Engineer: The target is a zinc/cadmium-binding protein from Actinomycetes.

Target sequence: MTTRRPLRAAAAAFFAAALALGMTACSNDDGGKEETTAPETSAPATEETTEATDGNGGDKAEATLADWEGTWVSLDAISKKDSMKPHAEEAAKEHGETYEEIMEEVGETLETDFAGFVVDAERINFFDGLDDADATKAADGGEYKFTEVKVGKHDDHEFSWFIFEGGEGAKYKYVALMELHGEESLAHFHMRYGDDLDAVVNPDNDHWFPTFVNPKEGTDEQLAEVIFHHDH

Starting minibinder: SEERREEIRKSLWAFAREFRKKRHSLSDEEKRRNFEDFIRENGFTLEEVREIAEEYGPKSRFLGEIRRYFFLKQQ

The two are predicted to dock like this:
């Protein structure tokens, strides 16, 4: 499902043209190193197709929250589940590190102040625990509106941050979303958040990539592979 | 010794953690000086630290960054 379709039933075919850019968490080899984690993520698929103006997205890549509609949980929260502990210990052994060291390394990449969020056409609402991954419980957030695309860079690859600005009372002033990308193992996307846009999209911050998945997808083995052996 | 190698690995890992937090706020000269201070203050030798970085760096995210920055050519 990597036709860059962030969603299959997306009535937003045009948005798909704008969103088909993410892509590639083209994980390098296993080395566990910070390979060019975004070797293709920001490749605007629209440009490779030589479509006029990148398909039908108009003059600029645009997006709406509907393109990310759903409930999403952080790999940070998942990494701390009891069911993940044996996988973390196995990774630590393979790396010659302690469990605490592996978890610190994972946290540097994935850590967020929340366990996940619910997105609908107008709002992003955050929740603090995996048990709260329920649309009726995710009330802490706000209305968010697409404002612009910022180009990000990681190693030699460009990618897009789709910027959403929160309205009055929103929990975070900015939320930056990458396109959903699917790999042979697990579909996911990255996001950042904060109250200072320059900090959120700072190209010098090349280690913080909070990562989110559908809570109803992924076996423990698939999740552990992305968490402990993959470094998008 | 094995015990000394583990001491070096753990110390280097902790250095790498702080290095990652600060690398964009420090000049290359400051990074080098911090690394040299780390080695001297712990009584390590550069060669001992290199051996550990080469052994664990290919798999460790933190030690791998140290290996790439300080030991893979010019840095």
């Amino acid at each position: 499902m990597t036709t860059r379709r962030p969603l299959r039933a997306a009535a937003a075919a045009f948005f798909a043209a704008a969103l088909a850019l993410g892509m590639t968490a083209c994980s390098n080899d296993d080395g566990g190193k910070e390979e060019t984690t975004a070797p293709e993520t920001s490749a605007p698929a629209t440009e490779e197709t030589t479509e006029a103006t990148d398909g039908n997205g108009g003059d600029k890549a645009e997006a709406t929250l509907a393109d990310w509609e759903g409930t999403w949980v952080s790999l940070d929260a998942i990494s701390k589940k009891d069911s993940m502990k044996p996988h973390a210990e196995e990774a630590a052994k393979e790396h010659g590190e302690t469990y605490e060291e592996i978890m610190e390394e994972v946290g540097e990449t994935l850590e967020t102040d929340f366990a996940g969020f619910v997105v609908d056409a107008e709002r992003i609402n955050f929740f603090d625990g995996l048990d709260d991954a329920d649309a009726t419980k995710a009330a802490d957030g706000g209305e968010y509106k697409f404002t612009e695309v910022k180009v990000g860079k990681h190693d030699d690859h460009e990618f897009s941050w789709f910027i959403f600005e929160g309205g009055e009372g929103a929990k975070y002033k900015y939320v930056a979303l990458m396109e959903l990308h699917g790999e042979e193992s697990l579909a996911h996307f990255h996001m950042r958040y904060g109250d200072d846009l320059d900090a959120v999209v700072n190209p010098d911050n090349d280690h913080w990539f909070p990562t989110f998945v559908n809570p109803k997808e992924g076996t423990d083995e698939q999740l552990a592979e992305v968490i402990f052996h993959h470094d998008h | 010794s094995e015990e000394r190698r583990e001491e070096i690995r753990k110390s280097l890992w902790a250095f790498a953690r702080e290095f990652r937090k600060k690398r964009h706020s420090l000049s290359d000269e400051e990074k080098r000086r911090n690394f040299e201070d780390f080695i001297r203050e712990n009584g390590f030798t550069l060669e001992e630290v290199r051996e550990i970085a080469e052994e664990y760096g290919p798999k460790s995210r933190f030690l791998g960054e140290i290996r790439r920055y300080f030991f893979l050519k010019q840095q």

Analyst: All structures and binding outcomes discussed here are computed predictions, not measurements.

Engineer: Does R9N make the binder stick better to the target?

Analyst: No, predicted binding is far worse, so the starting design remains the incumbent. R9, in the binder's first helix, forms a salt bridge with target E101. Asparagine is shorter and uncharged, so it probably cannot replace that pairing, though the mutant has no reliable pose to inspect.

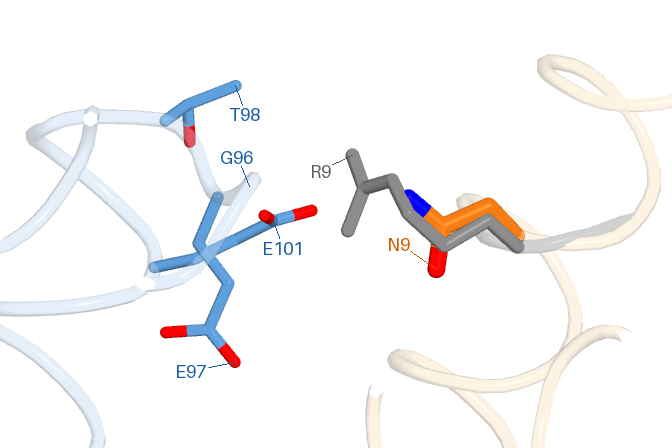
R9N overlaid on the earlier pose, with the old side chain gray, the new one orange, and target G96, E97, T98 and E101 blue. Throughout, dashed lines are the polar contacts of just the one model drawn; some don't hold up in repeat predictions, and the text doesn't count them.

Engineer: What happens to binding when the binder carries K10N?

Analyst: It is predicted to deteriorate, and the incumbent stays. K10, also in helix 1, only grazes target E101, and the mutant cannot be placed with confidence. Losing a positive charge near an acidic surface may matter, but so light a contact explains little.

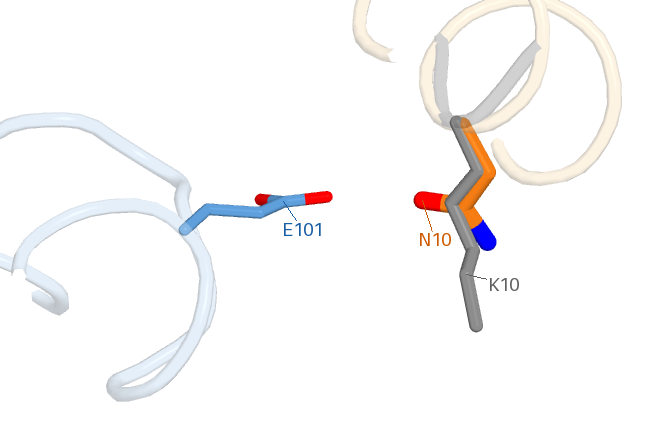
K10N overlaid on the earlier pose, with target E101.

Engineer: Would W13F and H24K together be worth keeping?

Analyst: Yes, predicted binding improves, and this mutant becomes the incumbent. In helix 1, W13 rests against target E101 and E104 and hydrogen-bonds to E105. F13, with no ring donor, lies against E101 and E105. K24 keeps the histidine's packing against target D204 but loses the hydrogen bond to its backbone. The pose shifts, and binder F62 gains a backbone hydrogen bond to target E105. Neither substitution can take the credit alone.

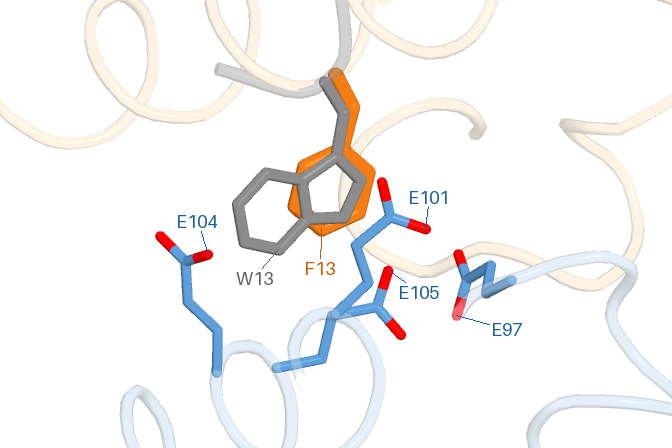
W13F with target E97, E101, E104 and E105.

Engineer: Does F62H give the binder a better grip?

Analyst: No, modelled binding is far worse, so F62 stays. From helix 4, it lies against target E104, E105 and E108. The mutant has no dependable pose, but I infer that the smaller, more polar histidine ring covers the carbon stems of those glutamates poorly.

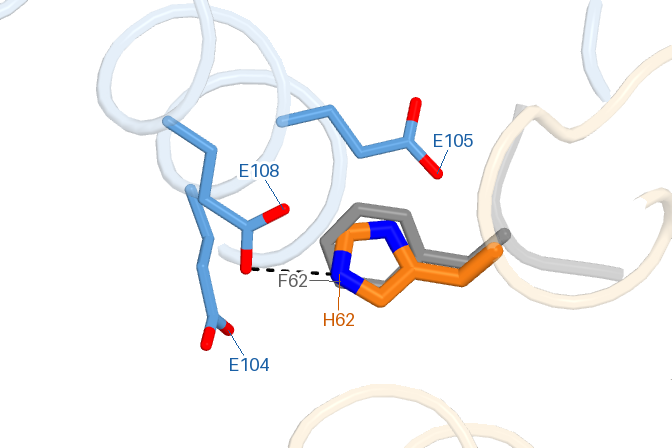
F62H with target E104, E105 and E108.

Engineer: How does binding respond to R17H?

Analyst: It is expected to weaken, so R17 stays. This helix 1 arginine packs against target E104 and forms a salt bridge with it. Histidine keeps the packing but offers a hydrogen bond instead. In the shifted pose, binder F13 reaches target E104 and binder K24 pairs with target D206, apparently too little to offset the lost charge.

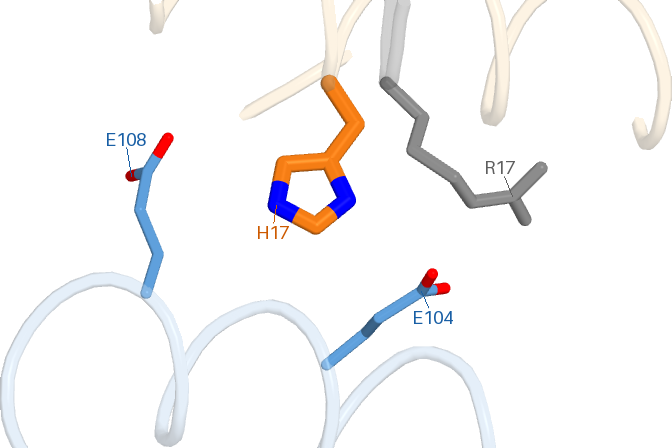
R17H with target E104 and E108.

Engineer: Would K24S with K59R be worth adopting?

Analyst: No, computed binding declines, and both are dropped. The short S24 loses the lysine's contact with target D204. R59, in helix 3, keeps both the packing and the backbone hydrogen bond with target H95. That points toward position 24, but the pose also moves and the substitutions are not tested separately.

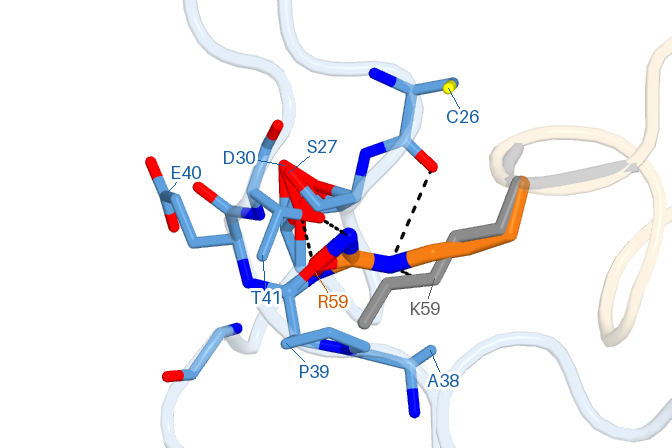
K59R, with the old binder overlaid on the new pose and target residues including C26, S27, D30 and E40.

Engineer: Does L63F help the binder stick?

Analyst: Yes, predicted binding improves, making this the incumbent. L63, in helix 4, has no consistent target contact, whereas F63 brushes target H95, G96 and E97. As the pose shifts, binder F13, K21 and K24 gain packing against target E97, H207 and D206, respectively. Binder F13 leaves target E105, binder F62 leaves target E104, and binder R61 loses its hydrogen bond to target T109. The larger ring may work mainly by reseating the binder.

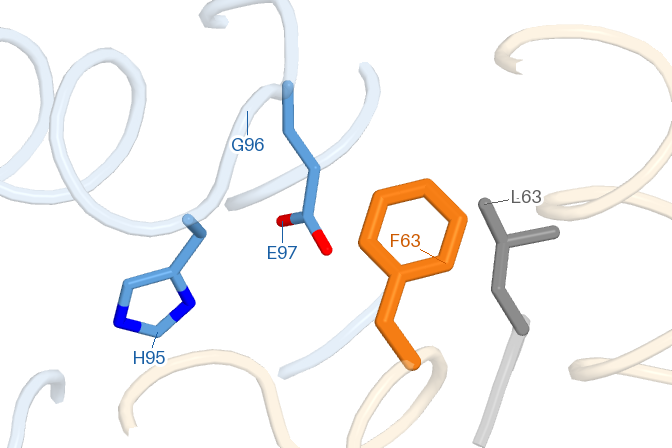
L63F with target H95, G96 and E97.

Engineer: What happens when the binder carries R68S?

Analyst: Binding is predicted to improve, and S68 joins the incumbent. Neither arginine nor serine at this helix 4 position touches the target steadily. The pose changes, but the contacts do not explain the gain.

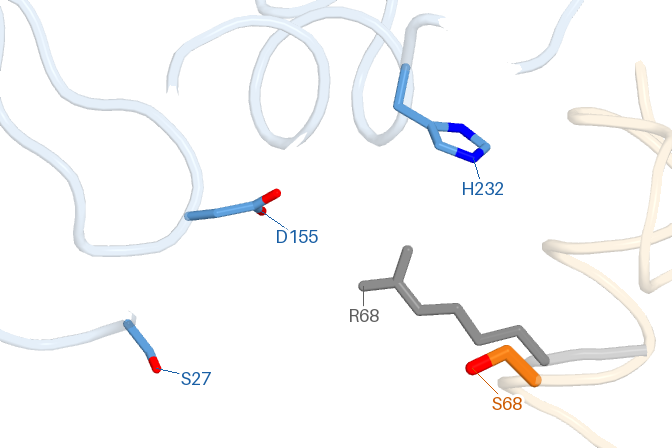
R68S with target S27, D155 and H232.

Engineer: Would F62M be worth keeping?

Analyst: No, modelled binding falls sharply. F62 spans target E105 and E108, while methionine reaches only E105. In the shifted pose, binder R17 and K21 replace R20 as salt bridge partners of target E108, and binder S60 and R61 lose their hydrogen bonds to target E105. A broad, rigid ring may hold this region in register better than a flexible chain.

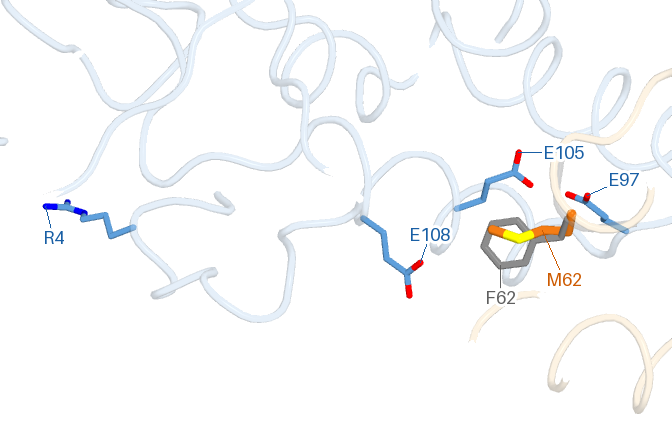
F62M with target R4, E97, E105 and E108.

Engineer: Do K24G and F62P together make the binder stick better?

Analyst: No, predicted binding is worse, and the incumbent stands. G24 gives up packing and a salt bridge with target D206 and merely skims D204. P62 touches target E105 but not E108, and the neighboring salt bridges and hydrogen bonds change as they do with methionine. Glycine and proline can also destabilize helices, so either could contribute. The contacts do not explain why the penalty is smaller than for F62M.

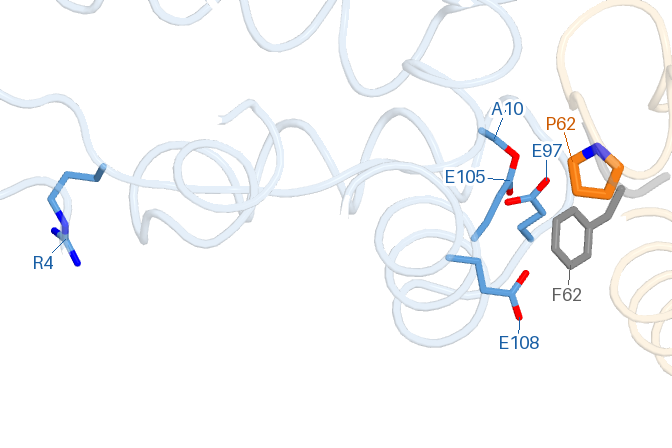
F62P with target R4, A10, E97, E105 and E108.

Engineer: What does S1Q do to binding?

Analyst: It is predicted to weaken it, so S1 stays. This is the loop at the binder's N-terminus, where neither residue makes lasting contact with the target. The contacts offer no explanation.

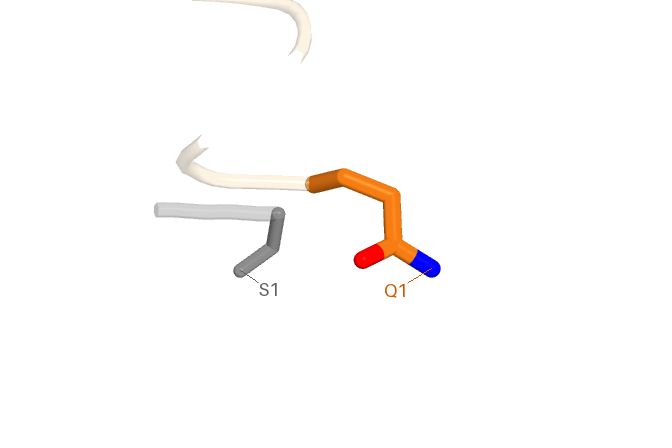
S1Q, with no target residue close enough to draw.

Engineer: Would F19R be worth adopting?

Analyst: No, computed binding is far worse, and the mutant has no trustworthy pose. F19 sits in helix 1 without steadily touching the target. It may support the binder's own hydrophobic packing, which a charged arginine would disturb, but that is an inference.

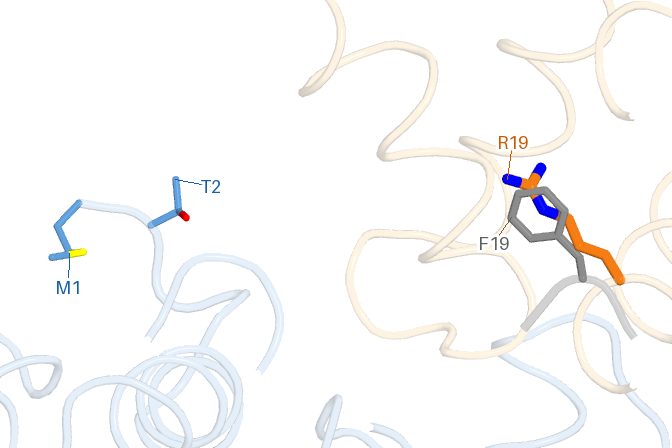
F19R with target M1 and T2.

Engineer: Does R9Y combined with P58T strengthen binding?

Analyst: No, the prediction is much worse, and neither is kept. In the incumbent, R9 forms a salt bridge with target E101 and hydrogen-bonds to the backbone of target G96, while P58 in helix 3 has no stable contact. The mutant cannot be placed reliably. Losing the arginine's charge would fit R9N too, although replacing the proline could also alter the binder's backbone.

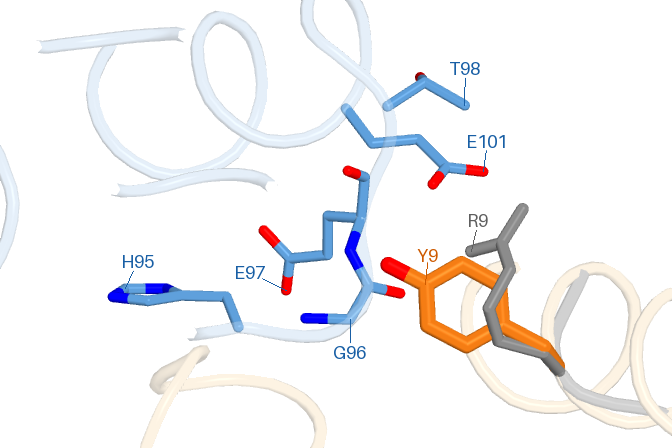
R9Y overlaid on the earlier pose, with target H95, G96, E97, T98 and E101.

Engineer: What happens to binding with E65N?

Analyst: It is predicted to deteriorate greatly, so E65 stays. Neither side chain at this helix 4 position holds onto the target, yet the pose moves and binder S60 loses its hydrogen bond to target E105. The effect seems indirect, and removing a negative charge need not help against an acidic surface.

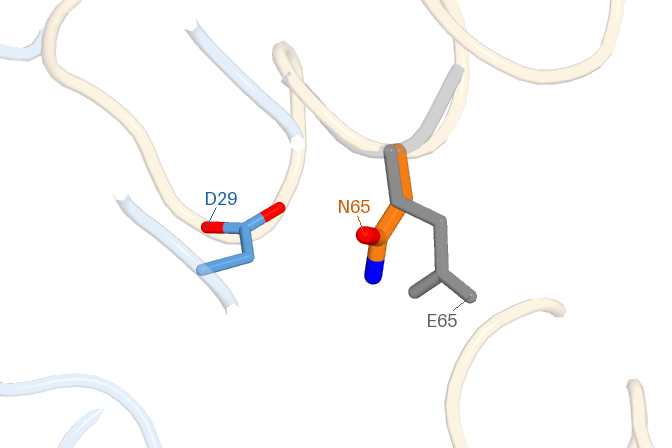
E65N, with the old binder overlaid on the new pose and target D29.

Engineer: Would K10N be worth keeping on the present incumbent?

Analyst: No, modelled binding drops steeply. N10 loses the lysine's faint contact with target E101, the pose shifts, and binder K24 stops packing against target D206. The substitution is unfavorable in both backgrounds, which suggests that the lysine's charge or helix-forming tendency matters more than its direct contact.

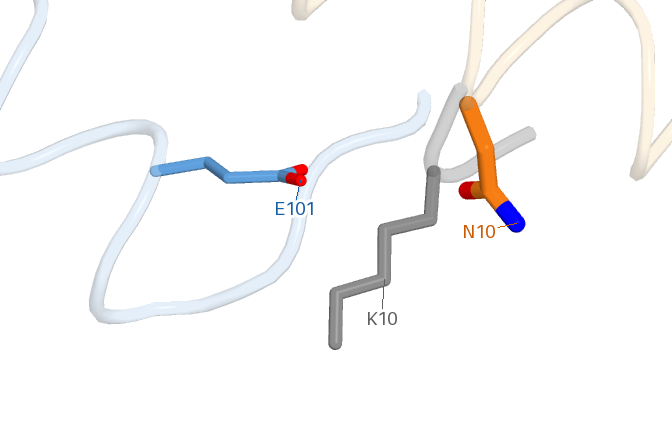
K10N with target E101.

Engineer: Does R61K make the binder hold on better?

Analyst: No, predicted binding is worse, so R61 stays. Lysine at this helix 4 position preserves the packing and backbone hydrogen bond with target E105, and even adds a hydrogen bond to target T109 as the pose shifts. These contacts do not account for the decline.

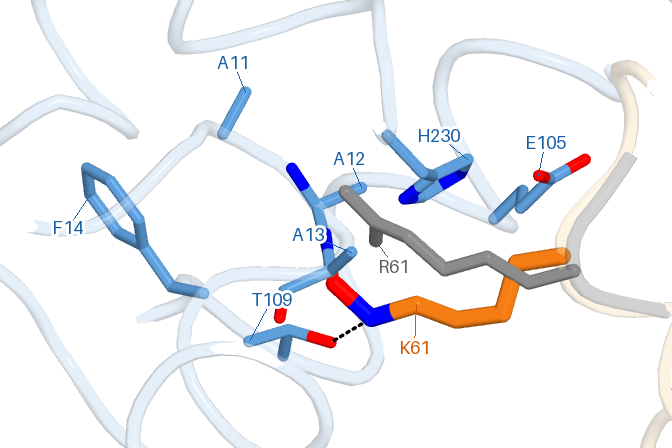
R61K with target residues including E105, T109 and H230.

Engineer: How does binding change with Y69M?

Analyst: It is expected to decline, and the incumbent stands. Neither residue at this helix 4 position contacts the target steadily, but the interface rearranges. Binder Y56 moves from target H95 and G96 to E97 and E101, binder F13 leaves target E97, and binder K21 meets target E108. Y69 may help set how the binder's helices sit together.

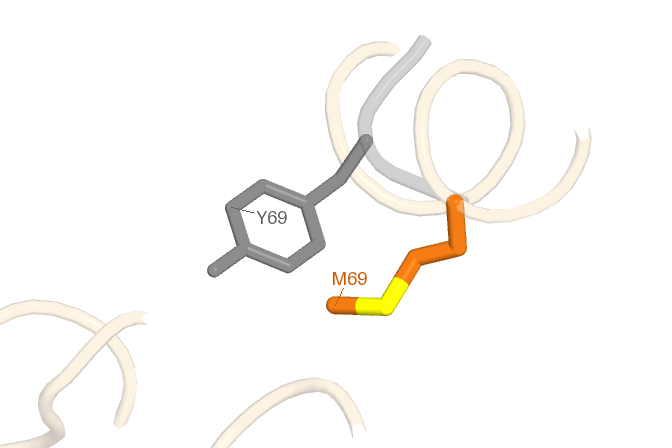
Y69M, with the old binder overlaid on the new pose and no target residue close enough to draw.

Engineer: Would K31L and F62Y together be worth keeping?

Analyst: Yes, predicted binding improves, and both enter the incumbent. Y62 preserves the ring's packing against target E105 and E108 and adds a hydrogen bond to E108, plausibly through its hydroxyl. Position 31, in helix 2, has no steady target contact before or after. With the shift in pose, binder R20 gains a hydrogen bond to target H207, while target D206 loses its salt bridge with binder R23 and its packing with binder K24. Tyrosine offers the more visible explanation, but its effect cannot be separated from that of K31L.

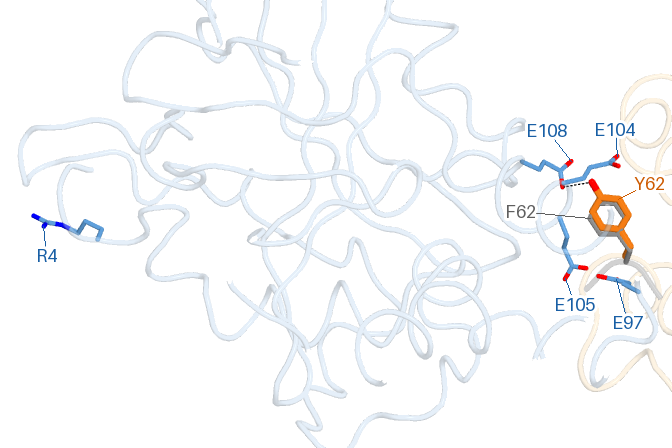
F62Y with target R4, E97, E104, E105 and E108.

Engineer: Which design is best overall?

Analyst: The one carrying W13F, H24K, K31L, F62Y, L63F and R68S. Its predicted binding is far better than the starting design's, and its interface is modelled with confidence.

Final sequence: SEERREEIRKSLFAFAREFRKKRKSLSDEELRRNFEDFIRENGFTLEEVREIAEEYGPKSRYFGEIRSYFFLKQQ

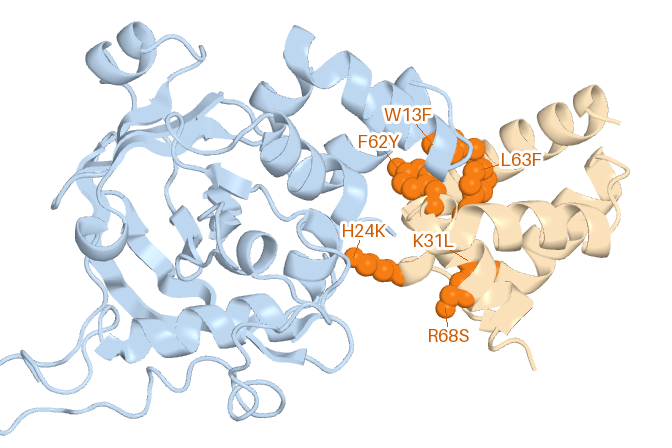
The whole final complex, with the target pale blue, the binder pale orange and side chains that differ from the start as orange spheres.

Engineer: What does this target want from a binder?

Analyst: The predictions favor long, positively charged side chains along helix 1, facing the target's acidic surface. Binder R9, R17, R20 and K24 form salt bridges with target E101, E104, E108 and D206, respectively.

They also favor aromatic rings laid against the glutamates. Binder F13 covers target E97, E101 and E104, while phenylalanine or tyrosine at binder position 62 spans target E105 and E108. Nearby, binder Y56 and K59 rest against target H95, binder S60 hydrogen-bonds to target E97 and E105, and binder R61 makes a backbone hydrogen bond with E105. Phenylalanine at binder position 63 and serine at 68 are preferred despite little or no direct contact.

The predictions argue against neutral replacements for binder R9, K10 or R17, against lysine at 61, and against histidine or methionine at 62. Small residues at 24 and proline at 62 also fare poorly, though only paired substitutions test them. Binder S1, F19, E65 and Y69 are best retained as well: a residue with no steady target contact is not necessarily free to change.